Mutating a nanobody against a Bacillaceae SPOR domain-containing protein

The starting design is a nanobody that sits against the helices and an adjoining loop of its target, a SPOR domain-containing protein from Bacillaceae. It makes contact through all three of its binding loops, the CDRs, and through its framework.

Target: MESIELDKIVPIYVENVSKRAVEKMVKILEGGDQLSSHVIVEKDRTEDKYWLVAGFPEYLAYKKMNEMHKRCPKIFCVIQRYSMMYKSLCKTFC

Starting nanobody: EVQLVESGGGLVQAGESLRLSCAASGSISGALLVGWYRQPPGKQREGVAAIWVGDFDAYAESVKGRFAISKANAKNTVYLQMNSLRPEDTAVYYCKVEIRGRTYWGQGTQVTVSS

Backbone model:
């Protein structure tokens, strides 16, 4: 896992998420605790950015913390291989 | 490419209301977030209110109960209703839209609240 600047993470697609699930995660983060699941990213080959592969609800909770409370400028992410990025792009365009 | 244009700013007295509008040149349906941010004089830009994917909204603590964000997807417009305005609400207000992996900002509209 690596500490990645939140604003370098780019979501490939938007998922429908449970408002209650995201709000629960935000309350955990507000309390200073860690989330039980991770944001998974794939580093872009040429640019200084990371593609969001999995953990969209977690990403959204961190994003809300950063946007509204100026917290979580960096988050710990799992780095995945190039093949997972391709699958995510296919979902976006399919 | 989305262009954002804010309007509705101005000079008002404390306790009055203003409604800001942000007109987008393209569809904002499916955005990750649409929101309002402000930069008070001599301070960093801060989040005010946002509507996130899944249609839930969030507010800065300082504006909860006084401000209301809304959107009209059919009109490609985001609104901020600002009630019970205070001098500390004085700032340049910016609209932001994050959609399809891109971030767009408006040029800002000045809101000045006198006592």

Residues are numbered sequentially along each chain, without an antibody numbering scheme. All structures and binding effects described here come from computation, not from experiment.

The nanobody's Leu32 (CDR1) and Val53 (CDR2) rest on a hydrophobic patch formed by target Val14 and Phe56, with Val53 also reaching Leu60. Further along CDR2, Trp52 lies across target Leu60, Lys63, Lys64 and Glu67, the nanobody's own Phe56 meets Lys19, Val22 and Leu60, and Ala58 touches Lys64 and Met68. Framework Tyr37 hydrogen-bonds to target Glu67. In CDR3, Lys96 and Glu98 form salt bridges with target Glu67 and Lys63 respectively, though each also lies near a like charge.

Each mutant is compared with its parent, the best design up to that point.

1. What happens with Leu33Lys in CDR1 and Phe56Arg in CDR2? Prediction: the pair is computed to be unfavorable. In the parent, Leu33 grazes target Lys63 and Glu67, while Phe56 lies against Lys19, Val22 and Leu60. The mutant has no reliable pose. Both mutations put a positive charge near a target lysine, which may be the trouble, but their effects cannot be separated.

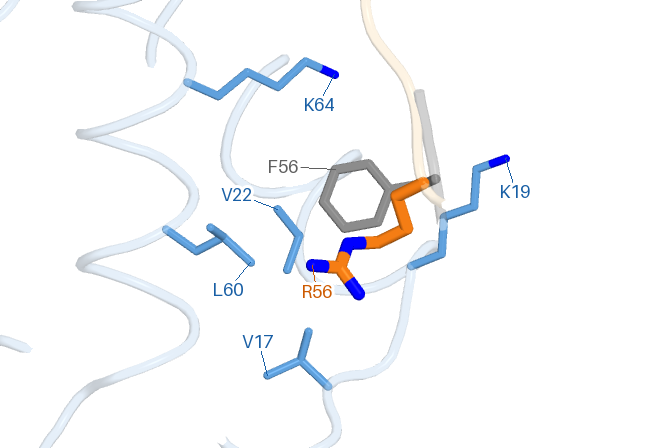
Phe56Arg beside target Lys19, Val22 and Leu60, with the old side chain gray, the new one orange and target residues blue. The close-ups each come from a single predicted structure, whose polar contacts are dashed; the text follows the consensus of the predictions, so the two can differ.

2. How does Trp52Tyr fare in CDR2? Prediction: it is computed to be favorable, and this mutant becomes the parent. Tryptophan spans target Leu60, Lys63, Lys64 and Glu67, whereas tyrosine keeps only Lys64. Elsewhere, nanobody Glu46 gains a salt bridge to target Lys70. The smaller ring may let the nanobody settle differently, since its own contacts do not account for the gain.

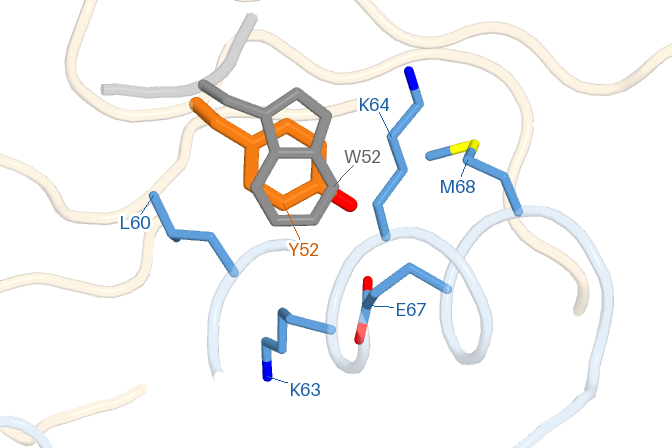
Trp52Tyr among target Leu60, Lys63, Lys64 and Glu67.

3. What does the nanobody's Phe56Tyr do? Prediction: it is computed to be roughly neutral, so the parent stays. Both rings lie against target Lys19 and Val22. The added hydroxyl seems to be tolerated without finding anything useful to do.

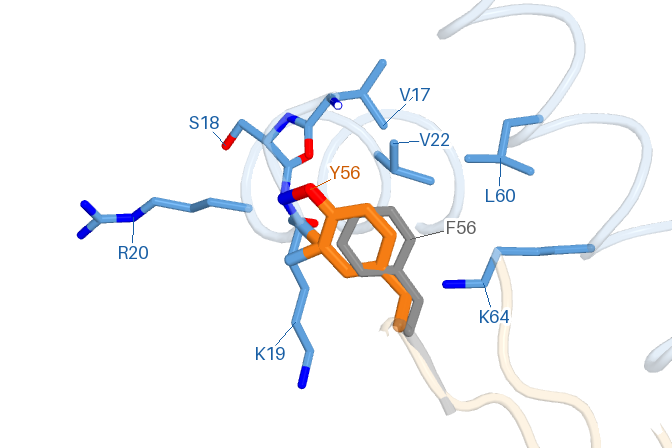
Phe56Tyr near target Lys19 and Val22.

4. What about Asp55Trp, also in CDR2? Prediction: the mutation is computed to be strongly unfavorable. Asp55 has no consistent contact with the target, and with tryptophan the complex cannot be placed with confidence. The loop may need the small, charged residue for its shape, or may lack room for so large a ring.

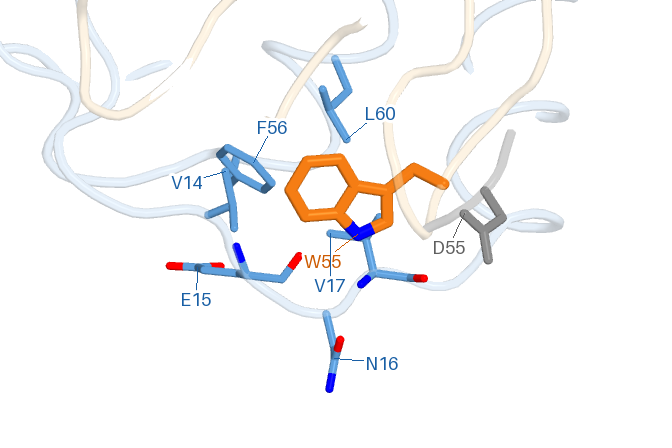
Asp55Trp near target Val14, Glu15 and Val17.

5. How does Tyr52Gln compare with the parent? Prediction: glutamine is computed to be highly unfavorable. The parent's ring rests on target Lys64, while the mutant finds no dependable pose. A flexible amide is probably a poor substitute for a flat surface against the lysine's hydrocarbon stem.

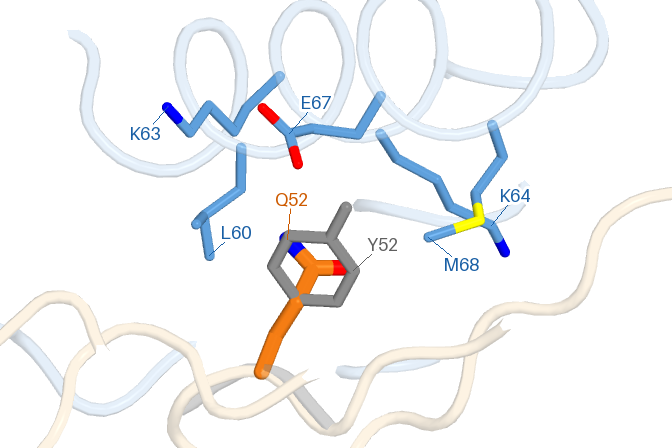
Tyr52Gln beside target Lys63, Lys64 and Glu67.

6. What comes of combining Gly30Ala in CDR1 with Phe56Ala in CDR2? Prediction: together they are computed to be unfavorable. Gly30 only brushes target Val14, and Phe56 covers Lys19 and Val22. The mutant's placement is uncertain. Alanine at 56 would leave that patch largely bare, though losing glycine's backbone freedom could also matter.

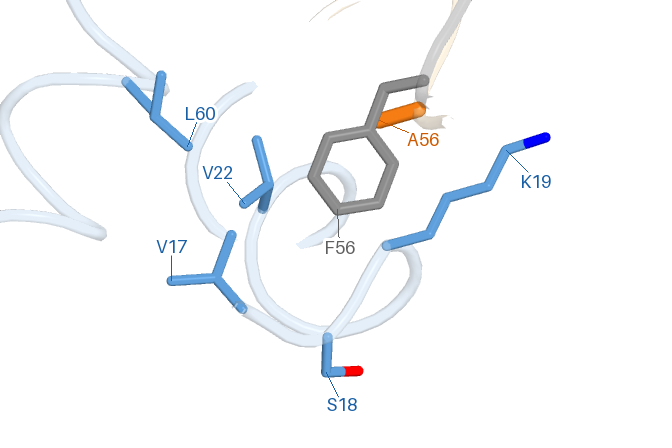
Phe56Ala near target Lys19 and Val22.

7. And Leu32Tyr in CDR1 with Lys96Arg in CDR3? Prediction: this mutant is computed to be very unfavorable. Leu32 sits on target Val14 and Phe56, and Lys96 pairs with Glu67 close to Lys63. No trustworthy pose emerges after the change. Arginine keeps the charge, but both replacements are bulkier, and either could disturb the fit.

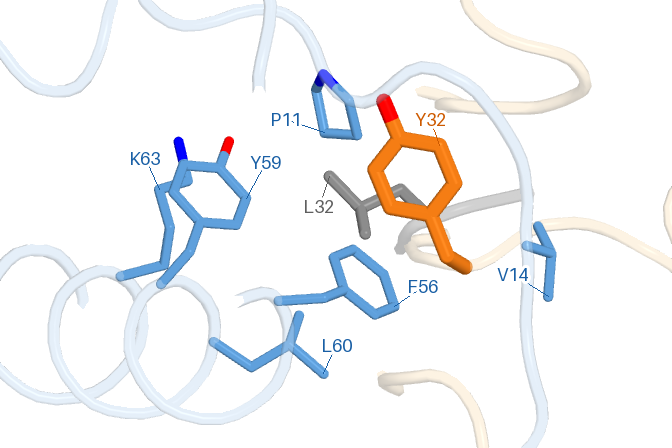
Leu32Tyr near target Pro11, Val14 and Phe56.

8. What is the effect of Tyr52Val? Prediction: a strongly unfavorable change is computed. Tyrosine leans on target Lys64, whereas the valine mutant has no well-defined position on the target. Valine is short and branched, so it probably cannot cover the same stretch of helix.

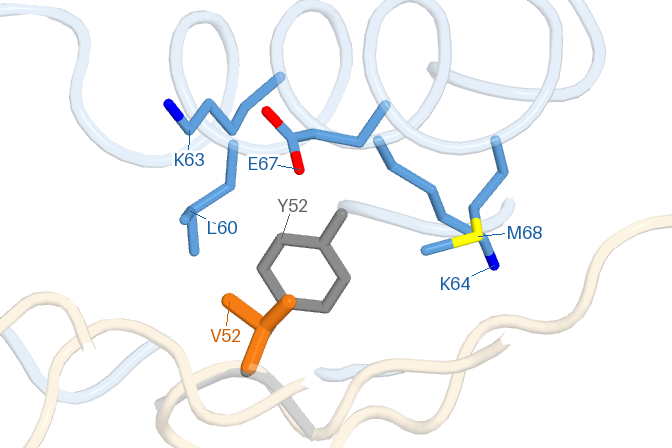
Tyr52Val beside target Leu60, Lys63 and Lys64.

9. Where does Tyr52Phe land? Prediction: it is computed to be highly unfavorable. Only the hydroxyl is removed from the ring that touches target Lys64, yet no convincing pose remains. Tyrosine and tryptophan both combine a ring with a polar group, which may suit this charged surface. Neither shows a hydrogen bond to the target, however, so the contacts leave the cause open.

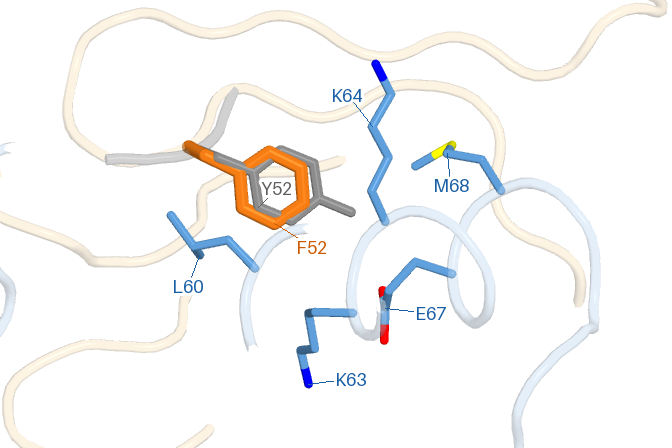
Tyr52Phe among target Lys63, Lys64 and Glu67.

10. What follows from the nanobody's Tyr59Lys in CDR2? Prediction: lysine is computed to be unfavorable. The tyrosine makes only glancing contact with target Met68, and the mutant cannot be positioned reliably. So light a contact explains little, and the ring may instead support the nanobody's own structure.

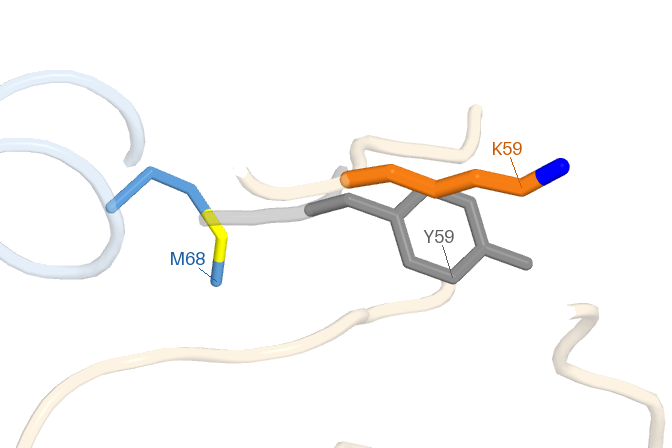
Tyr59Lys near target Met68.

11. How does Leu32Met do in CDR1? Prediction: this swap is computed to be unfavorable. Leucine nestles against target Val14 and Phe56, while methionine yields no secure pose. Both are hydrophobic, so the patch may prefer leucine's compact, branched shape to a longer, more flexible chain.

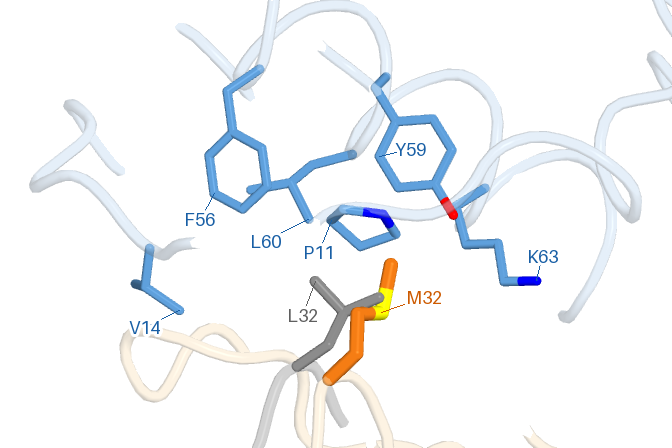
Leu32Met beside target Val14, Phe56 and Tyr59.

12. What does Ala58Ser bring to CDR2? Prediction: serine is computed to be favorable, and it joins Tyr52 in the new parent. Like alanine, it touches target Lys64. Nanobody Leu33 now meets target Glu67, and nanobody Tyr52 and Phe56 both reach Leu60, while the bridge from Glu46 to target Lys70 disappears. A small polar group may suit the lysine's surroundings and allow closer packing nearby.

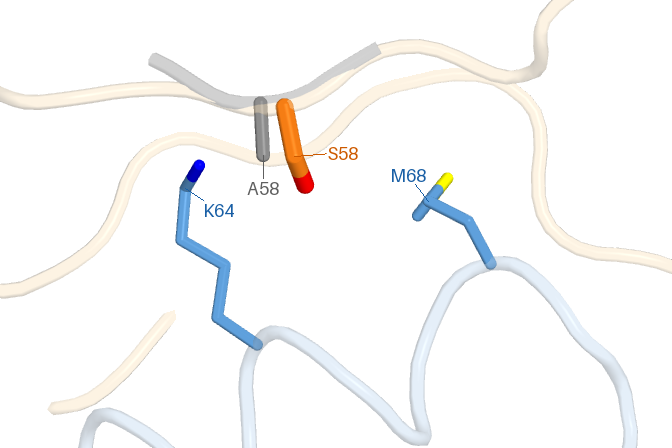
Ala58Ser beside target Lys64 and Met68.

13. What happens at the same position with Ser58Thr? Prediction: the result is computed to be strongly unfavorable. Threonine keeps target Lys64 and adds Met68, but in CDR1, Leu32 loses target Pro11 and Leu33 loses Glu67. The extra methyl group may nudge the nanobody enough to loosen another loop.

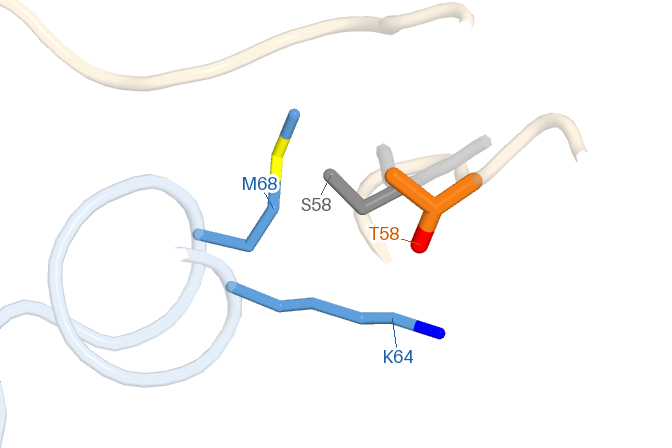
Ser58Thr next to target Lys64 and Met68.

14. How does Asp55Trp behave in the parent that carries Ser58? Prediction: it is computed to be highly unfavorable here too. Aspartate just skims target Lys19, whereas tryptophan lies on Val14, Val17 and Leu60 and hydrogen-bonds to the backbone of Glu15. Nanobody Gly47 gains a backbone hydrogen bond with target Glu67 and Tyr52 reaches Lys63, while Leu32 loses target Tyr59. These mostly added contacts do not explain the outcome, which may reflect a cost to the loop's shape.

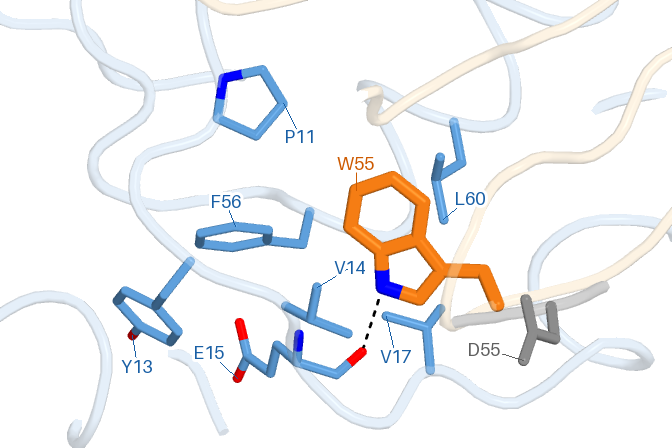
Asp55Trp among target Val14, Glu15, Val17 and Leu60.

15. What does Ser58Lys do? Prediction: it is computed to be very unfavorable. Serine sits against target Lys64, and the mutant has no credible pose. A long, positive side chain beside that lysine probably brings both crowding and repulsion.

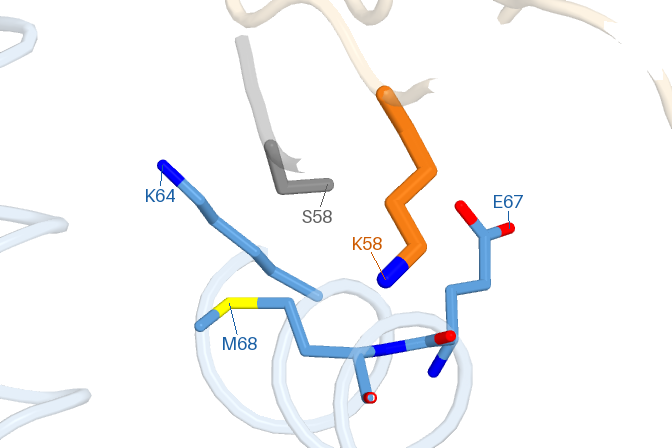
Ser58Lys near target Lys64, Glu67 and Met68.

16. How do Asp55Trp and Asp57Glu fare together in CDR2? Prediction: the combination is computed to be strongly unfavorable. The two aspartates lightly touch target Lys19 and Lys64 respectively, and the mutant's pose is unresolved. Asp55Trp is already predicted to be costly alone, so this says little about Glu57 except that it offers no rescue.

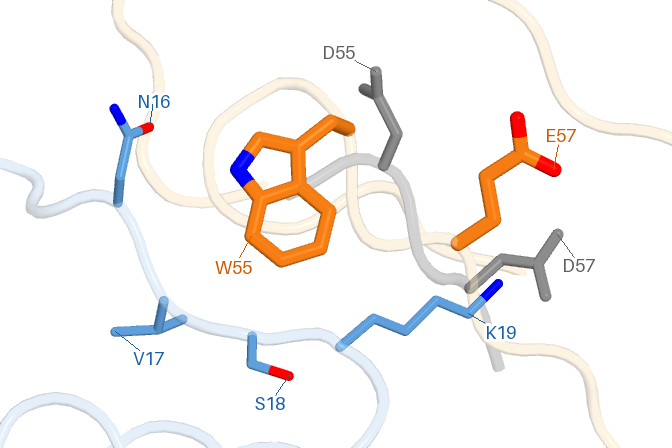
Asp55Trp and Asp57Glu, with target Asn16, Val17 and Lys19.

17. What is the outcome of Leu33Asp in CDR1? Prediction: aspartate is computed to be highly unfavorable. Leucine rests on target Glu67, while aspartate forms a salt bridge with Lys63 but brings its negative charge close to Glu67. Nanobody Glu46, Gly47 and Tyr52 gain contacts with target Lys70, Glu67 and Lys63 respectively, but Leu32 loses target Tyr59 and Tyr52 loses Leu60. Repulsion and lost hydrophobic packing plausibly outweigh the new polar interactions.

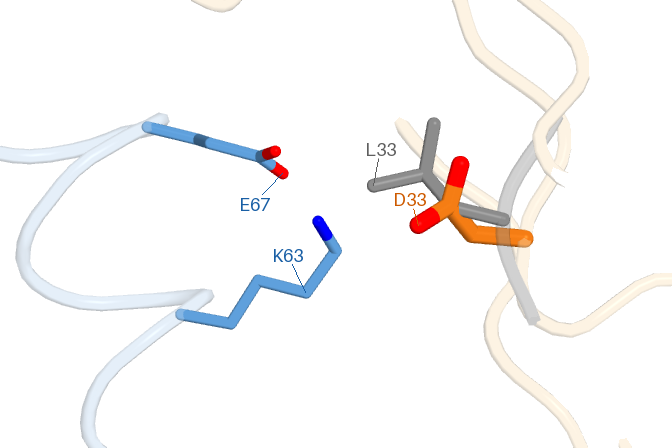
Leu33Asp beside target Lys63 and Glu67.

18. What do Val53Thr and Phe56Leu do together in CDR2? Prediction: the pair is computed to be favorable, and both are kept. Threonine, similar in shape to valine, retains target Val14, Phe56 and Leu60. Leucine holds on to Lys19, Val22 and Lys64, trading Leu60 for Glu23. Nearby, nanobody Tyr52 reaches target Lys63, the Asp57 backbone hydrogen-bonds to Lys64, and Ser58 moves from Lys64 to Met68. The loop may be seated better, but neither mutation can be credited alone.

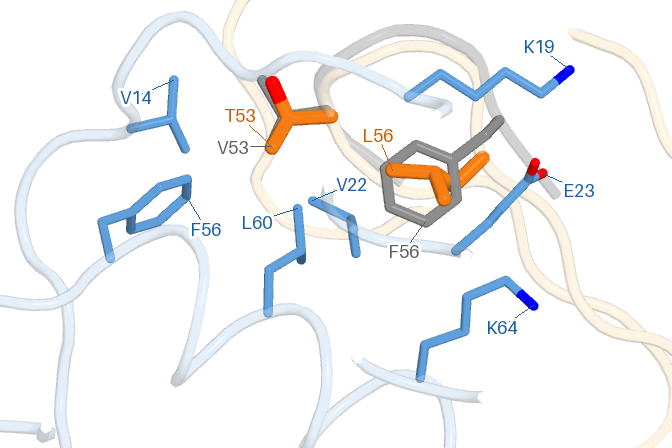
Val53Thr and Phe56Leu among target Val14, Lys19, Val22, Glu23, Phe56 and Leu60.

This last mutant is the best design overall, carrying Trp52Tyr, Val53Thr, Phe56Leu and Ala58Ser, all in CDR2. It is computed to be far more favorable than the start, and its interface is modelled with confidence.

Final nanobody: EVQLVESGGGLVQAGESLRLSCAASGSISGALLVGWYRQPPGKQREGVAAIYTGDLDSYAESVKGRFAISKANAKNTVYLQMNSLRPEDTAVYYCKVEIRGRTYWGQGTQVTVSS

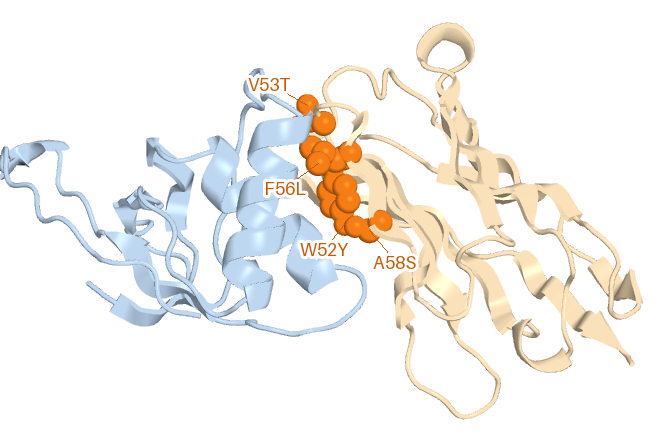
The whole final complex, with the target pale blue, the nanobody pale orange and side chains that differ from the start as orange spheres.

So what does this target want? The predictions favor compact side chains on its hydrophobic patch: nanobody Leu32 against target Pro11, Val14, Phe56 and Tyr59, and Thr53 against Val14, Phe56 and Leu60. Along the target's Leu60, Lys63, Lys64 and Glu67, they favor tyrosine at 52, with tryptophan behind it. Position 56 appears to need a substantial, largely nonpolar side chain over target Lys19 and Val22, with leucine preferred when tried alongside Thr53. Position 58 does best small, as serine.

Around target Lys63 and Glu67, the best design keeps the nanobody's uncharged Leu33, the Tyr37 hydrogen bond and the salt bridges from Lys96 and Glu98, although no mutant tests those last three individually. The predictions argue against a charge at 33, tryptophan at 55, threonine or lysine at 58, and lysine at 59. They also discourage seemingly mild swaps such as Leu32Met and Tyr52Phe, and added contacts that come at the expense of CDR1's packing.